# Editing a minibinder against a MerR-family regulator

The target is a MerR-family DNA-binding transcriptional regulator from Actinomycetes, possibly a single domain of it.

Target sequence: MSVYTPAEVVEETGFTLDTLRYYEKIGLLEPVRRNAAGQRRFSDEHLSWLGMVRCLRDTGMPIAQMLRFAELTRAGDHTIPDRIKLLQEHERQVEAQINNLAERRRYIQNKISYYRSVL

Starting minibinder, 88 residues: SLERLRELERQYQELLRELRKVFRKLLDAEDGDDWGDDEEEEKGTENVEDYDQMVSASAAEFQAKHPELFAQAMEIIAKGKAIQAKMQ

Folding the sequences together gives this model.
């Protein structure tokens, strides 16, 4: 099992140490253990989870919703249907973002076509 | 002008550095486990909006327990957003 230093986690995830500290404080990140020298060491499970958090945050999921997802995950497999529903609602929000960007892209494409036609 | 844009960027980076310090003070005021031993200067990618989301998510708690620090954080966030708008 791999263990990671705080600096390695920052590099891998892009989260600042203060963000990781905040996430641990509010329960979004599972408690981080210390080695015998008192240094924080993150697990593969922490990194995998932070990858999920990065995705959800970057696509606009509010922290409160991410916390609910974390609570459902900790509660065990019986919550999987509720986790699916939460992620499906978020996926609908992401789909709306994609459609918005596609519309803006089409506008730009039309501008390029126009400028090429008047060369 | 290029000189104006460079000044705005300098001001934004100073505000971001100040915001990080205030946010750390908010975390320290909670008497949590001290992460300060691993102080690395500006390695993360957090911007003003990221801090806004975190501070706002705990706004009721921060305002109730640390109103002066919370007010300071919200003021810096507002200033940072205003500078970003000028650079766009």
């Amino acid at each position: 099992m791999s263990v990671y230093t705080p600096a390695e986690v920052v590099e891998e995830t892009g989260f600042t140490l203060d963000t990781l500290r905040y996430y641990e404080k509010i329960g979004l990140l599972e408690p981080v253990r210390r080695n015998a020298a008192g240094q924080r060491r993150f697990s593969d499970e922490h990194l995998s989870w932070l990858g999920m958090v990065r995705c959800l945050r970057d696509t606009g999921m509010p922290i409160a919703q991410m916390l609910r997802f974390a609570e459902l995950t900790r509660a065990g497999d019986h919550t999987i249907p509720d986790r699916i529903k939460l992620l499906q609602e978020h996926e609908r929000q992401v789909e709306a973002q994609i459609n918005n960007l596609a519309e803006r892209r089409r506008y730009i494409q039309n501008k390029i076509s126009y400028y090429r036609s008047v060369l | 002008s290029l000189e104006r844009l460079r000044e705005l960027e300098r001001q934004y980076q100073e505000l971001l550095r100040e915001l990080r310090k205030v946010f750390r003070k908010l975390l320290d005021a909670e008497d949590g486990d001290d992460w300060g031993d691993d102080e690395e200067e500006e390695k993360g990618t957090e911007n003003v909006e990221d801090y806004d989301q975190m501070v706002s998510a705990s706004a009721a708690e921060f305002q109730a327990k640390h109103p002066e620090l919370f007010a300071q954080a919200m003021e810096i966030i507002a200033k940072g957003k205003a500078i970003q708008a000028k650079m766009q």

The site centres on a target helix carrying Asp18, Thr19, Arg21, Tyr22 and Lys25. Nearby target loops supply Gly14, Thr16, Arg34 and Arg40, while Arg57 and Ile63 lie in helices further along the chain. The binder meets this surface with its first two helices and the acidic loop between them.

All structures and effects on binding here are computed, not measured. Each variant is made from and compared with the working design, meaning the best design so far.

## Phe23 to His

Phe23, in the binder's first helix, rests against target Asp18 and Tyr22. With histidine in its place, predicted affinity falls sharply, and no reliable bound structure emerges. Histidine keeps a flat ring but is smaller and more polar, so it probably makes a poorer partner for the tyrosine. Phe23 stays.

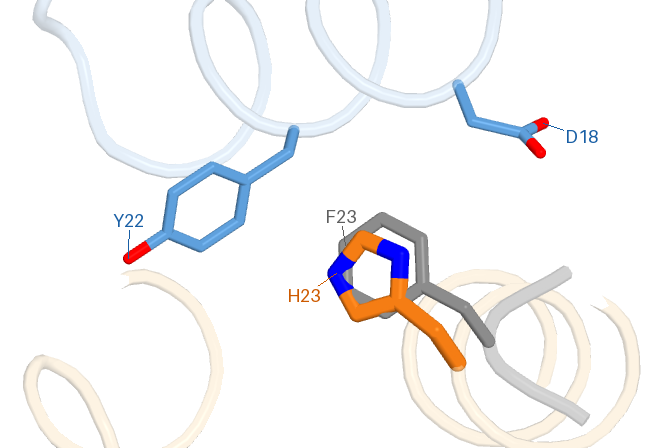
Phe23 to His beside target Asp18 and Tyr22, with the old side chain in gray, the new one in orange and target residues in blue. In every panel, a dashed line is a polar contact in that particular model; the text counts only contacts that most of the models share.

## Met54 to Ala

From the second helix, binder Met54 touches target Thr19, Tyr22 and Ile63, with a backbone hydrogen bond to Tyr22. The alanine variant is predicted to bind far more weakly and is dropped. Its position on the target is uncertain, but a methyl group presumably cannot fill the space that the long methionine occupies.

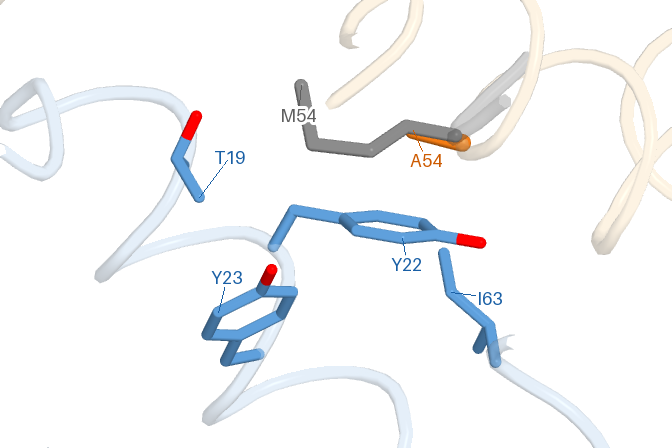
Met54 to Ala among target Thr19, Tyr22, Tyr23 and Ile63.

## Asp38 to Tyr

Asp38, in the binder's loop, has no lasting contact with the target. Changing it to tyrosine leaves predicted affinity about the same. The ring reaches target Leu17, and binder Glu46 gains a hydrogen bond to target Thr16. Added contacts do not always improve a design, and this edit is not kept.

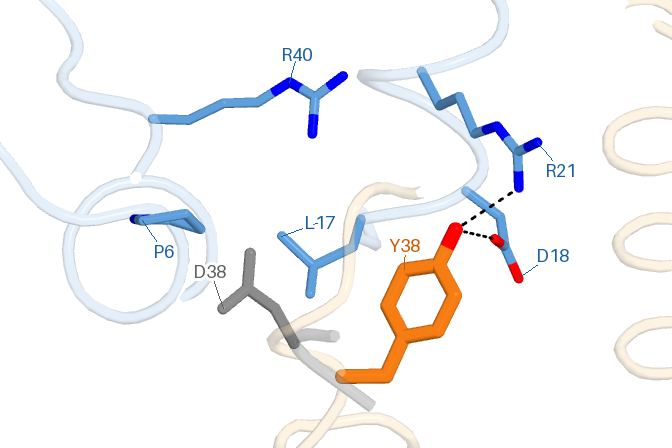
Asp38 to Tyr with target Pro6, Leu17, Asp18, Arg21 and Arg40.

## Glu30 to Lys

Binder Glu30, in the first helix, lies against target Lys25 and forms a salt bridge with it. Reversing the charge has little effect on predicted binding. Lys30 finds no steady partner, and the bridge from binder Asp28 to target Arg21 also disappears. These ion pairs seem to contribute little, perhaps because water competes for the charges. The working design keeps Glu30.

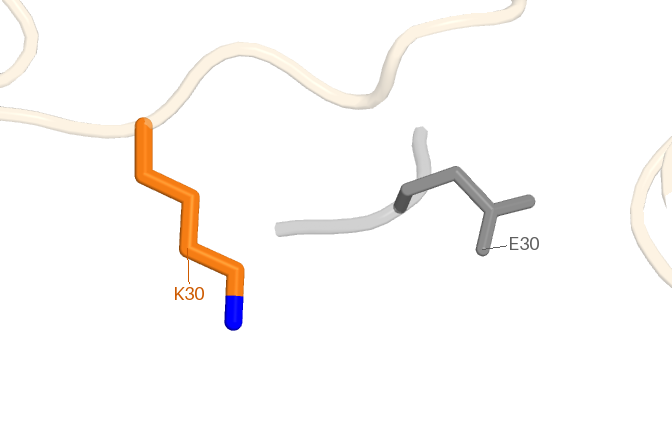
Glu30 to Lys, with the old binder laid onto the new pose and no target residue near enough to draw.

## Ala57 to Ser

Ala57, in the binder's second helix, touches target Ile63. The serine variant is predicted to bind about as tightly. Ser57 keeps that contact, although binder Met54 loses its own with Ile63, and the backbone-to-backbone hydrogen bond between binder Thr45 and target Gly14 goes. A small polar group appears tolerable here, but it is not adopted.

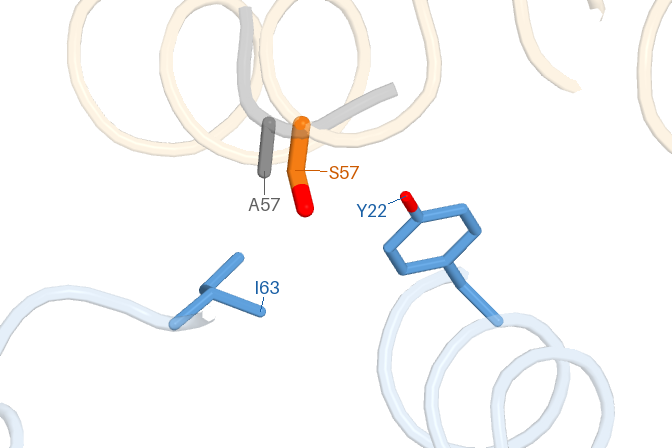
Ala57 to Ser near target Tyr22 and Ile63.

## Leu27 to Lys, Asp28 to Ser and Glu46 to Leu

In the binder's first helix, Leu27 sits against target Asp18, Arg21 and Tyr22, with a backbone hydrogen bond to Arg21, and Asp28 pairs with the same arginine. Binder Glu46, in the loop, hydrogen-bonds to target Thr19 and the Thr16 backbone, and forms a salt bridge with target Arg57.

Together the edits are predicted to weaken binding greatly, leaving no trustworthy pose, and all are discarded. Putting charge into a nonpolar contact and stripping polar groups of their partners are both plausible causes, but this variant cannot separate them.

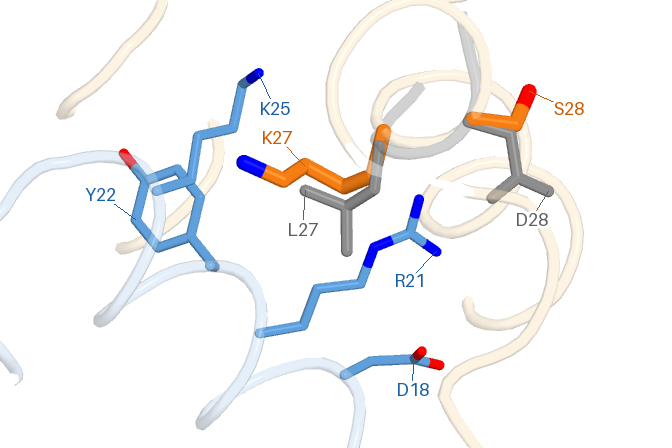
Leu27 to Lys and Asp28 to Ser, laid onto the earlier design's pose, with target Asp18, Arg21, Tyr22 and Lys25.

## Asp50 to Trp

Binder Asp50, in the second helix, lies against target Arg57 in a salt bridge. Predicted affinity falls with tryptophan, so the aspartate stays. Trp50 touches target Thr19 instead. Further away, binder Arg24 and Leu27 lose their packing against target Asp18, and binder Glu30 loses its bridge to target Lys25. The bulky ring may shift the binder as well as removing a charge pair.

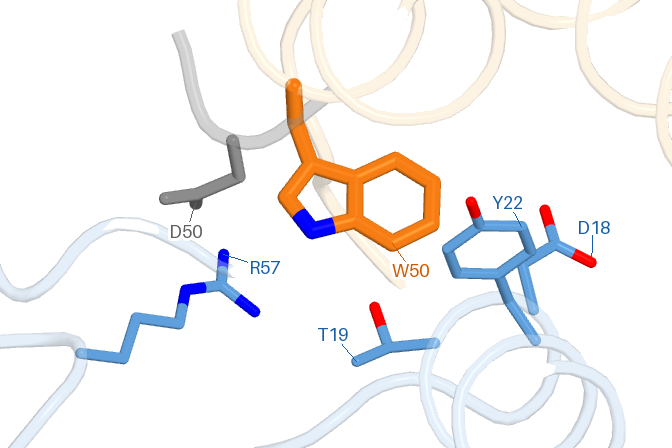
Asp50 to Trp with target Asp18, Thr19, Tyr22 and Arg57.

## Phe62 to Trp

Phe62, in the binder's second helix, only grazes target Tyr22. With tryptophan, the binder is predicted to bind more tightly, and this variant becomes the working design. Trp62 settles against the tyrosine, which suggests that the larger ring closes a gap that phenylalanine leaves open.

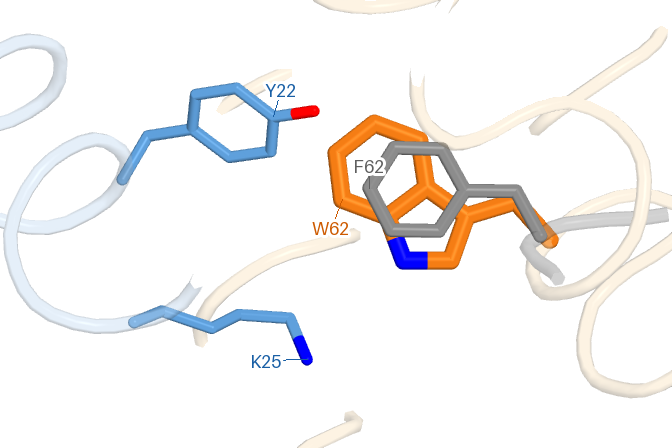
Phe62 to Trp beside target Tyr22 and Lys25.

## Glu46 to Asp, Met54 to Ile and Ser58 to Phe

Binder Glu46 now lies along target Phe15, Thr16 and Thr19, and binder Met54 spans target Thr19, Tyr22 and Ile63. Ser58, in the binder's second helix, touches Tyr22 and hydrogen-bonds to it.

Predicted affinity falls steeply, the complex cannot be modelled with confidence, and the edits are set aside. Phenylalanine cannot make the serine's hydrogen bond and may crowd the tyrosine, while branched isoleucine may lack methionine's reach. No single edit can be blamed.

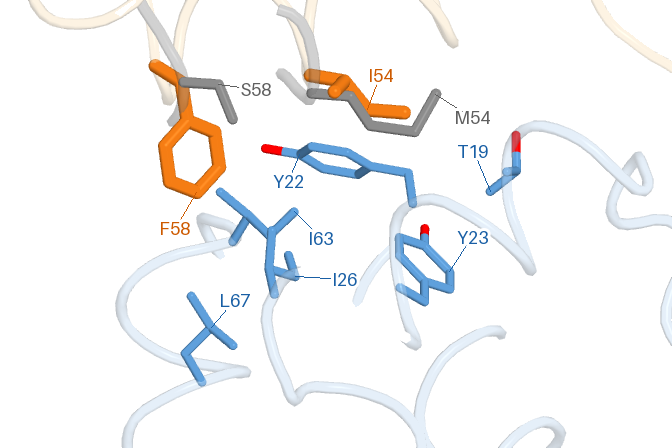
Met54 to Ile and Ser58 to Phe among target Thr19, Tyr22, Tyr23, Ile26, Ile63 and Leu67.

## Asp37 to Asn

Asp37, in the binder's loop, has no regular partner on the target. Asparagine leaves predicted binding essentially unchanged and is not retained. It makes no steady contact either, so the charge here probably matters little.

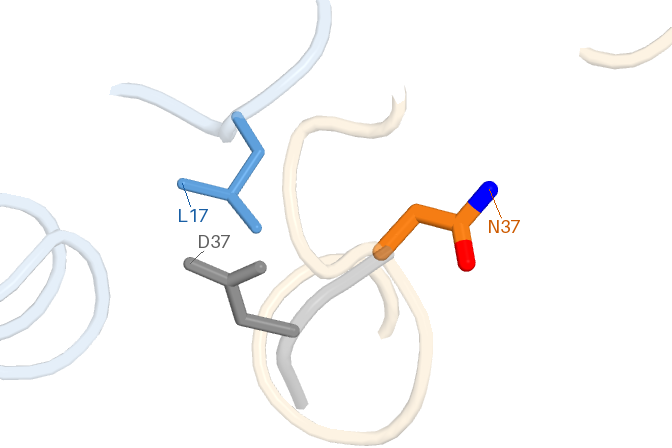
Asp37 to Asn near target Leu17, with the old binder laid onto the new pose.

## Arg24 to Met, Leu27 to Ala and Glu46 to Arg

Binder Arg24, in the first helix, forms a salt bridge with target Asp18. Binder Leu27 covers target Asp18, Arg21 and Tyr22, and binder Glu46 hydrogen-bonds to target Thr16 and Thr19. This variant is predicted to bind much more weakly and is rejected.

Met24 touches target Asp18 and Arg21, while Ala27 has only a backbone hydrogen bond to target Lys25. Arg46 touches target Thr16 and pairs with Asp18, which binder Tyr51 now also reaches, and binder Glu30 stops resting against Lys25. The new contacts apparently fail to replace the leucine's packing and the glutamate's hydrogen bonds, though each edit's share is unknown.

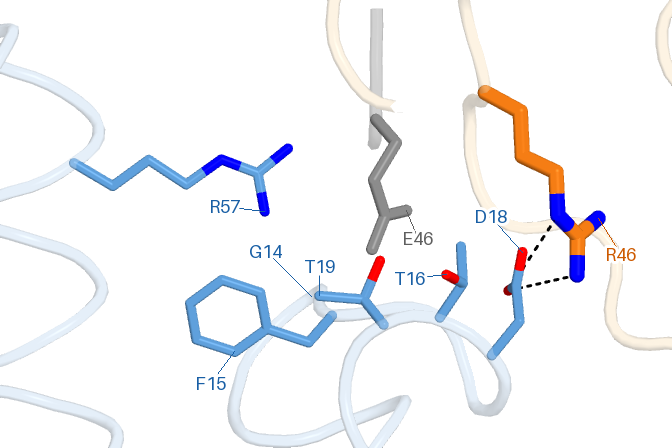
Glu46 to Arg with target Gly14, Phe15, Thr16, Asp18, Thr19 and Arg57.

## Tyr51 to His

Tyr51, in the binder's second helix, just brushes target Thr16. Predicted affinity holds level with histidine, which makes no persistent contact. So light a touch seems dispensable, and the working design is unchanged.

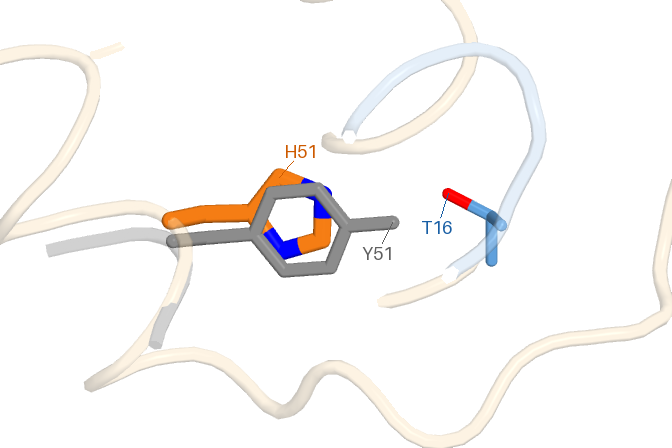
Tyr51 to His near target Thr16.

## Phe23 to Met, Leu27 to Tyr and Asp50 to Tyr

Binder Phe23 and Leu27 both lie against target Asp18 and Tyr22, and binder Asp50 pairs with target Arg57. The combination is predicted to weaken binding severely and is not kept. There is no dependable structure to inspect. Reshaping the first helix's contact face while removing a salt bridge may spoil the fit in several places.

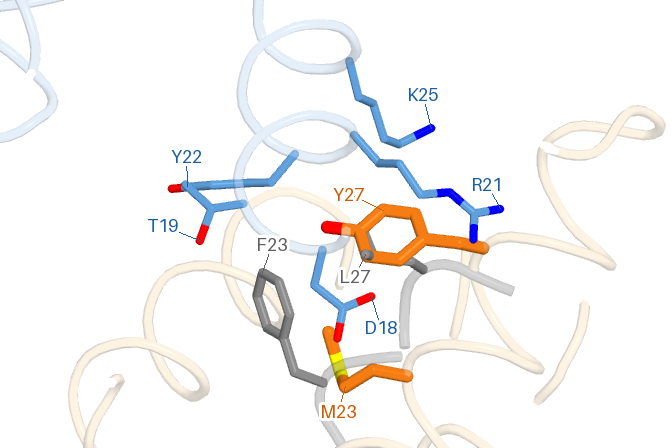
Leu27 to Tyr and Phe23 to Met with target Asp18, Thr19, Arg21, Tyr22 and Lys25.

## Met54 to Asn

Binder Met54, lying against target Thr19, Tyr22 and Ile63, now becomes a polar amide. Predicted affinity falls, and methionine stays. Asn54 keeps the Tyr22 contacts and hydrogen-bonds to Thr19, and binder Gln53 gains a hydrogen bond to target Arg57, but the contact with Ile63 is gone. Taken with the larger loss for alanine, this suggests a need for nonpolar reach that hydrogen bonds only partly replace.

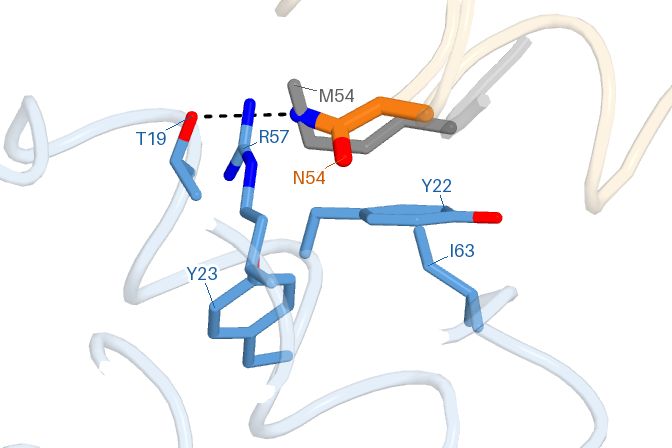
Met54 to Asn among target Thr19, Tyr22, Tyr23, Arg57 and Ile63.

## Thr45 to Tyr

Thr45, in the binder's loop, uses both its backbone and its hydroxyl to hydrogen-bond to the backbone of target Gly14. Tyrosine is predicted to strengthen binding, and it joins Trp62 in the working design. Tyr45 keeps only the backbone bond, so the contacts do not explain the gain.

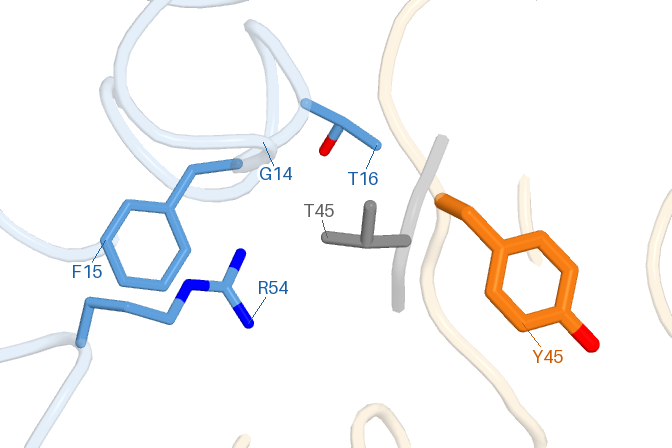
Thr45 to Tyr with target Gly14, Phe15, Thr16 and Arg54.

## Asp33 to Glu

Asp33, in the binder's loop, has a salt bridge to target Arg34 and a backbone hydrogen bond to target Arg21. Lengthening it to glutamate makes no clear difference to predicted affinity. Glu33 keeps these contacts and also pairs with target Arg40, a gain perhaps offset by restraining a more flexible side chain. This variant is not taken up.

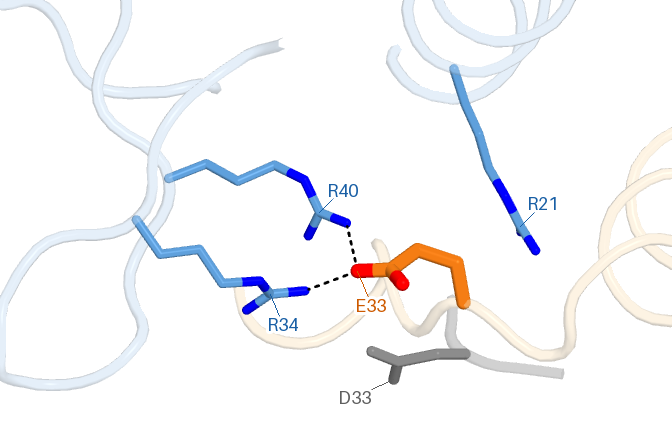
Asp33 to Glu beside target Arg21, Arg34 and Arg40.

## Leu15 to Ala, Tyr45 to Asp and Glu46 to Asp

Leu15, in the binder's first helix, makes no stable target contact. Binder Tyr45 has its backbone bond to target Gly14, and binder Glu46 engages target Thr16, Thr19 and Arg57. The variant is predicted to bind about as well as the working design, which stands.

Ala15 still has no partner. Asp45 keeps the backbone bond and forms salt bridges with target Arg54 and Arg57, while Asp46 hydrogen-bonds to target Thr16 and Thr19 and still pairs with Arg57. However, binder Glu42 comes close to the like charge of target Asp18. Gains and losses may cancel, and the shorter acid at position 46 appears workable in this setting.

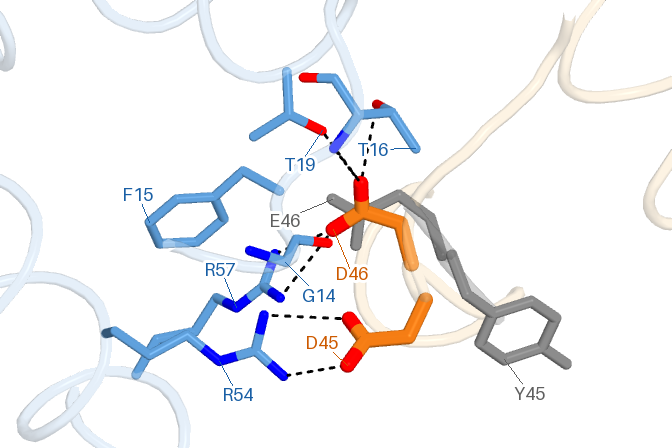
Glu46 to Asp and Tyr45 to Asp with target Gly14, Phe15, Thr16, Thr19, Arg54 and Arg57.

## Arg20 to Ala, Asp33 to Glu and Glu40 to Asp

Arg20, in the binder's first helix, scarcely reaches target Asp18. In the loop, binder Asp33 contacts target Arg21 and Arg34, while binder Glu40 has no consistent partner. Predicted affinity rises, and all three edits enter the working design.

Ala20 remains marginal to target Asp18, and Asp40 makes no steady contact. Glu33 forms salt bridges with target Arg34 and Arg40 but lacks the backbone bond to Arg21. Since Asp33 to Glu alone changes little, the gain probably involves the other edits or the combination, in a way the contacts do not reveal.

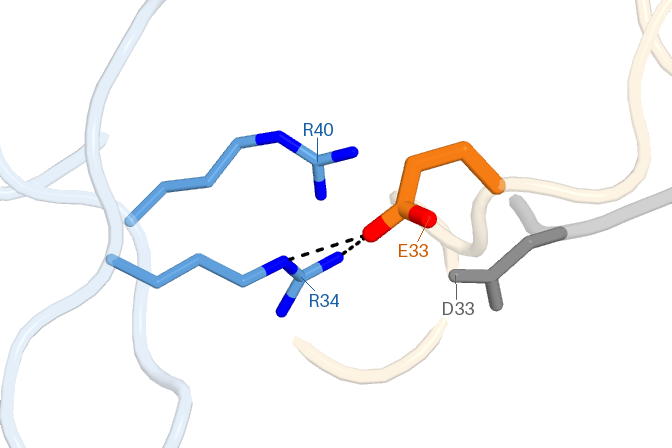
Asp33 to Glu with target Arg34 and Arg40.

## The final design

The best design carries Arg20 to Ala, Asp33 to Glu, Glu40 to Asp, Thr45 to Tyr and Phe62 to Trp. It is predicted to bind far more tightly than the starting design, and its interface is modelled with confidence.

Final sequence: SLERLRELERQYQELLRELAKVFRKLLDAEDGEDWGDDEDEEKGYENVEDYDQMVSASAAEWQAKHPELFAQAMEIIAKGKAIQAKMQ

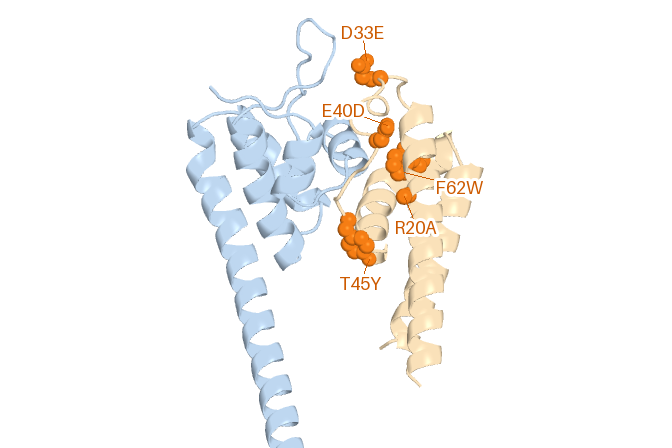
The whole final complex, with the target in pale blue, the binder in pale orange and side chains that differ from the start as orange spheres.

## What this target wants from a binder

The predictions favor surrounding target Tyr22 with well-fitted, largely nonpolar side chains. Single edits support phenylalanine at binder position 23, a long methionine at 54 that also reaches target Ile63, and a large tryptophan ring at 62. Binder Leu27 and the small, hydrogen-bonding Ser58 complete this patch, although they are tested only alongside other edits.

Around the patch, the modelled interface sets acids against the target's arginines: binder position 33 faces target Arg34 and Arg40, and positions 46 and 50 face target Arg57. The acid at 46 also hydrogen-bonds to target Thr19. At binder position 45, tyrosine is preferred to threonine, though the backbone bond to target Gly14 persists with every side chain tried. Binder Trp35 lies broadly against target residues including Leu20, Arg21 and Phe42, but its importance is untested.

The predictions argue against smaller or more polar residues at binder positions 23 and 54, a bulky ring in place of Asp50, and changing several central contacts at once. Positions 30, 37, 38, 51 and 57 tolerate the substitutions tried, with no predicted gain.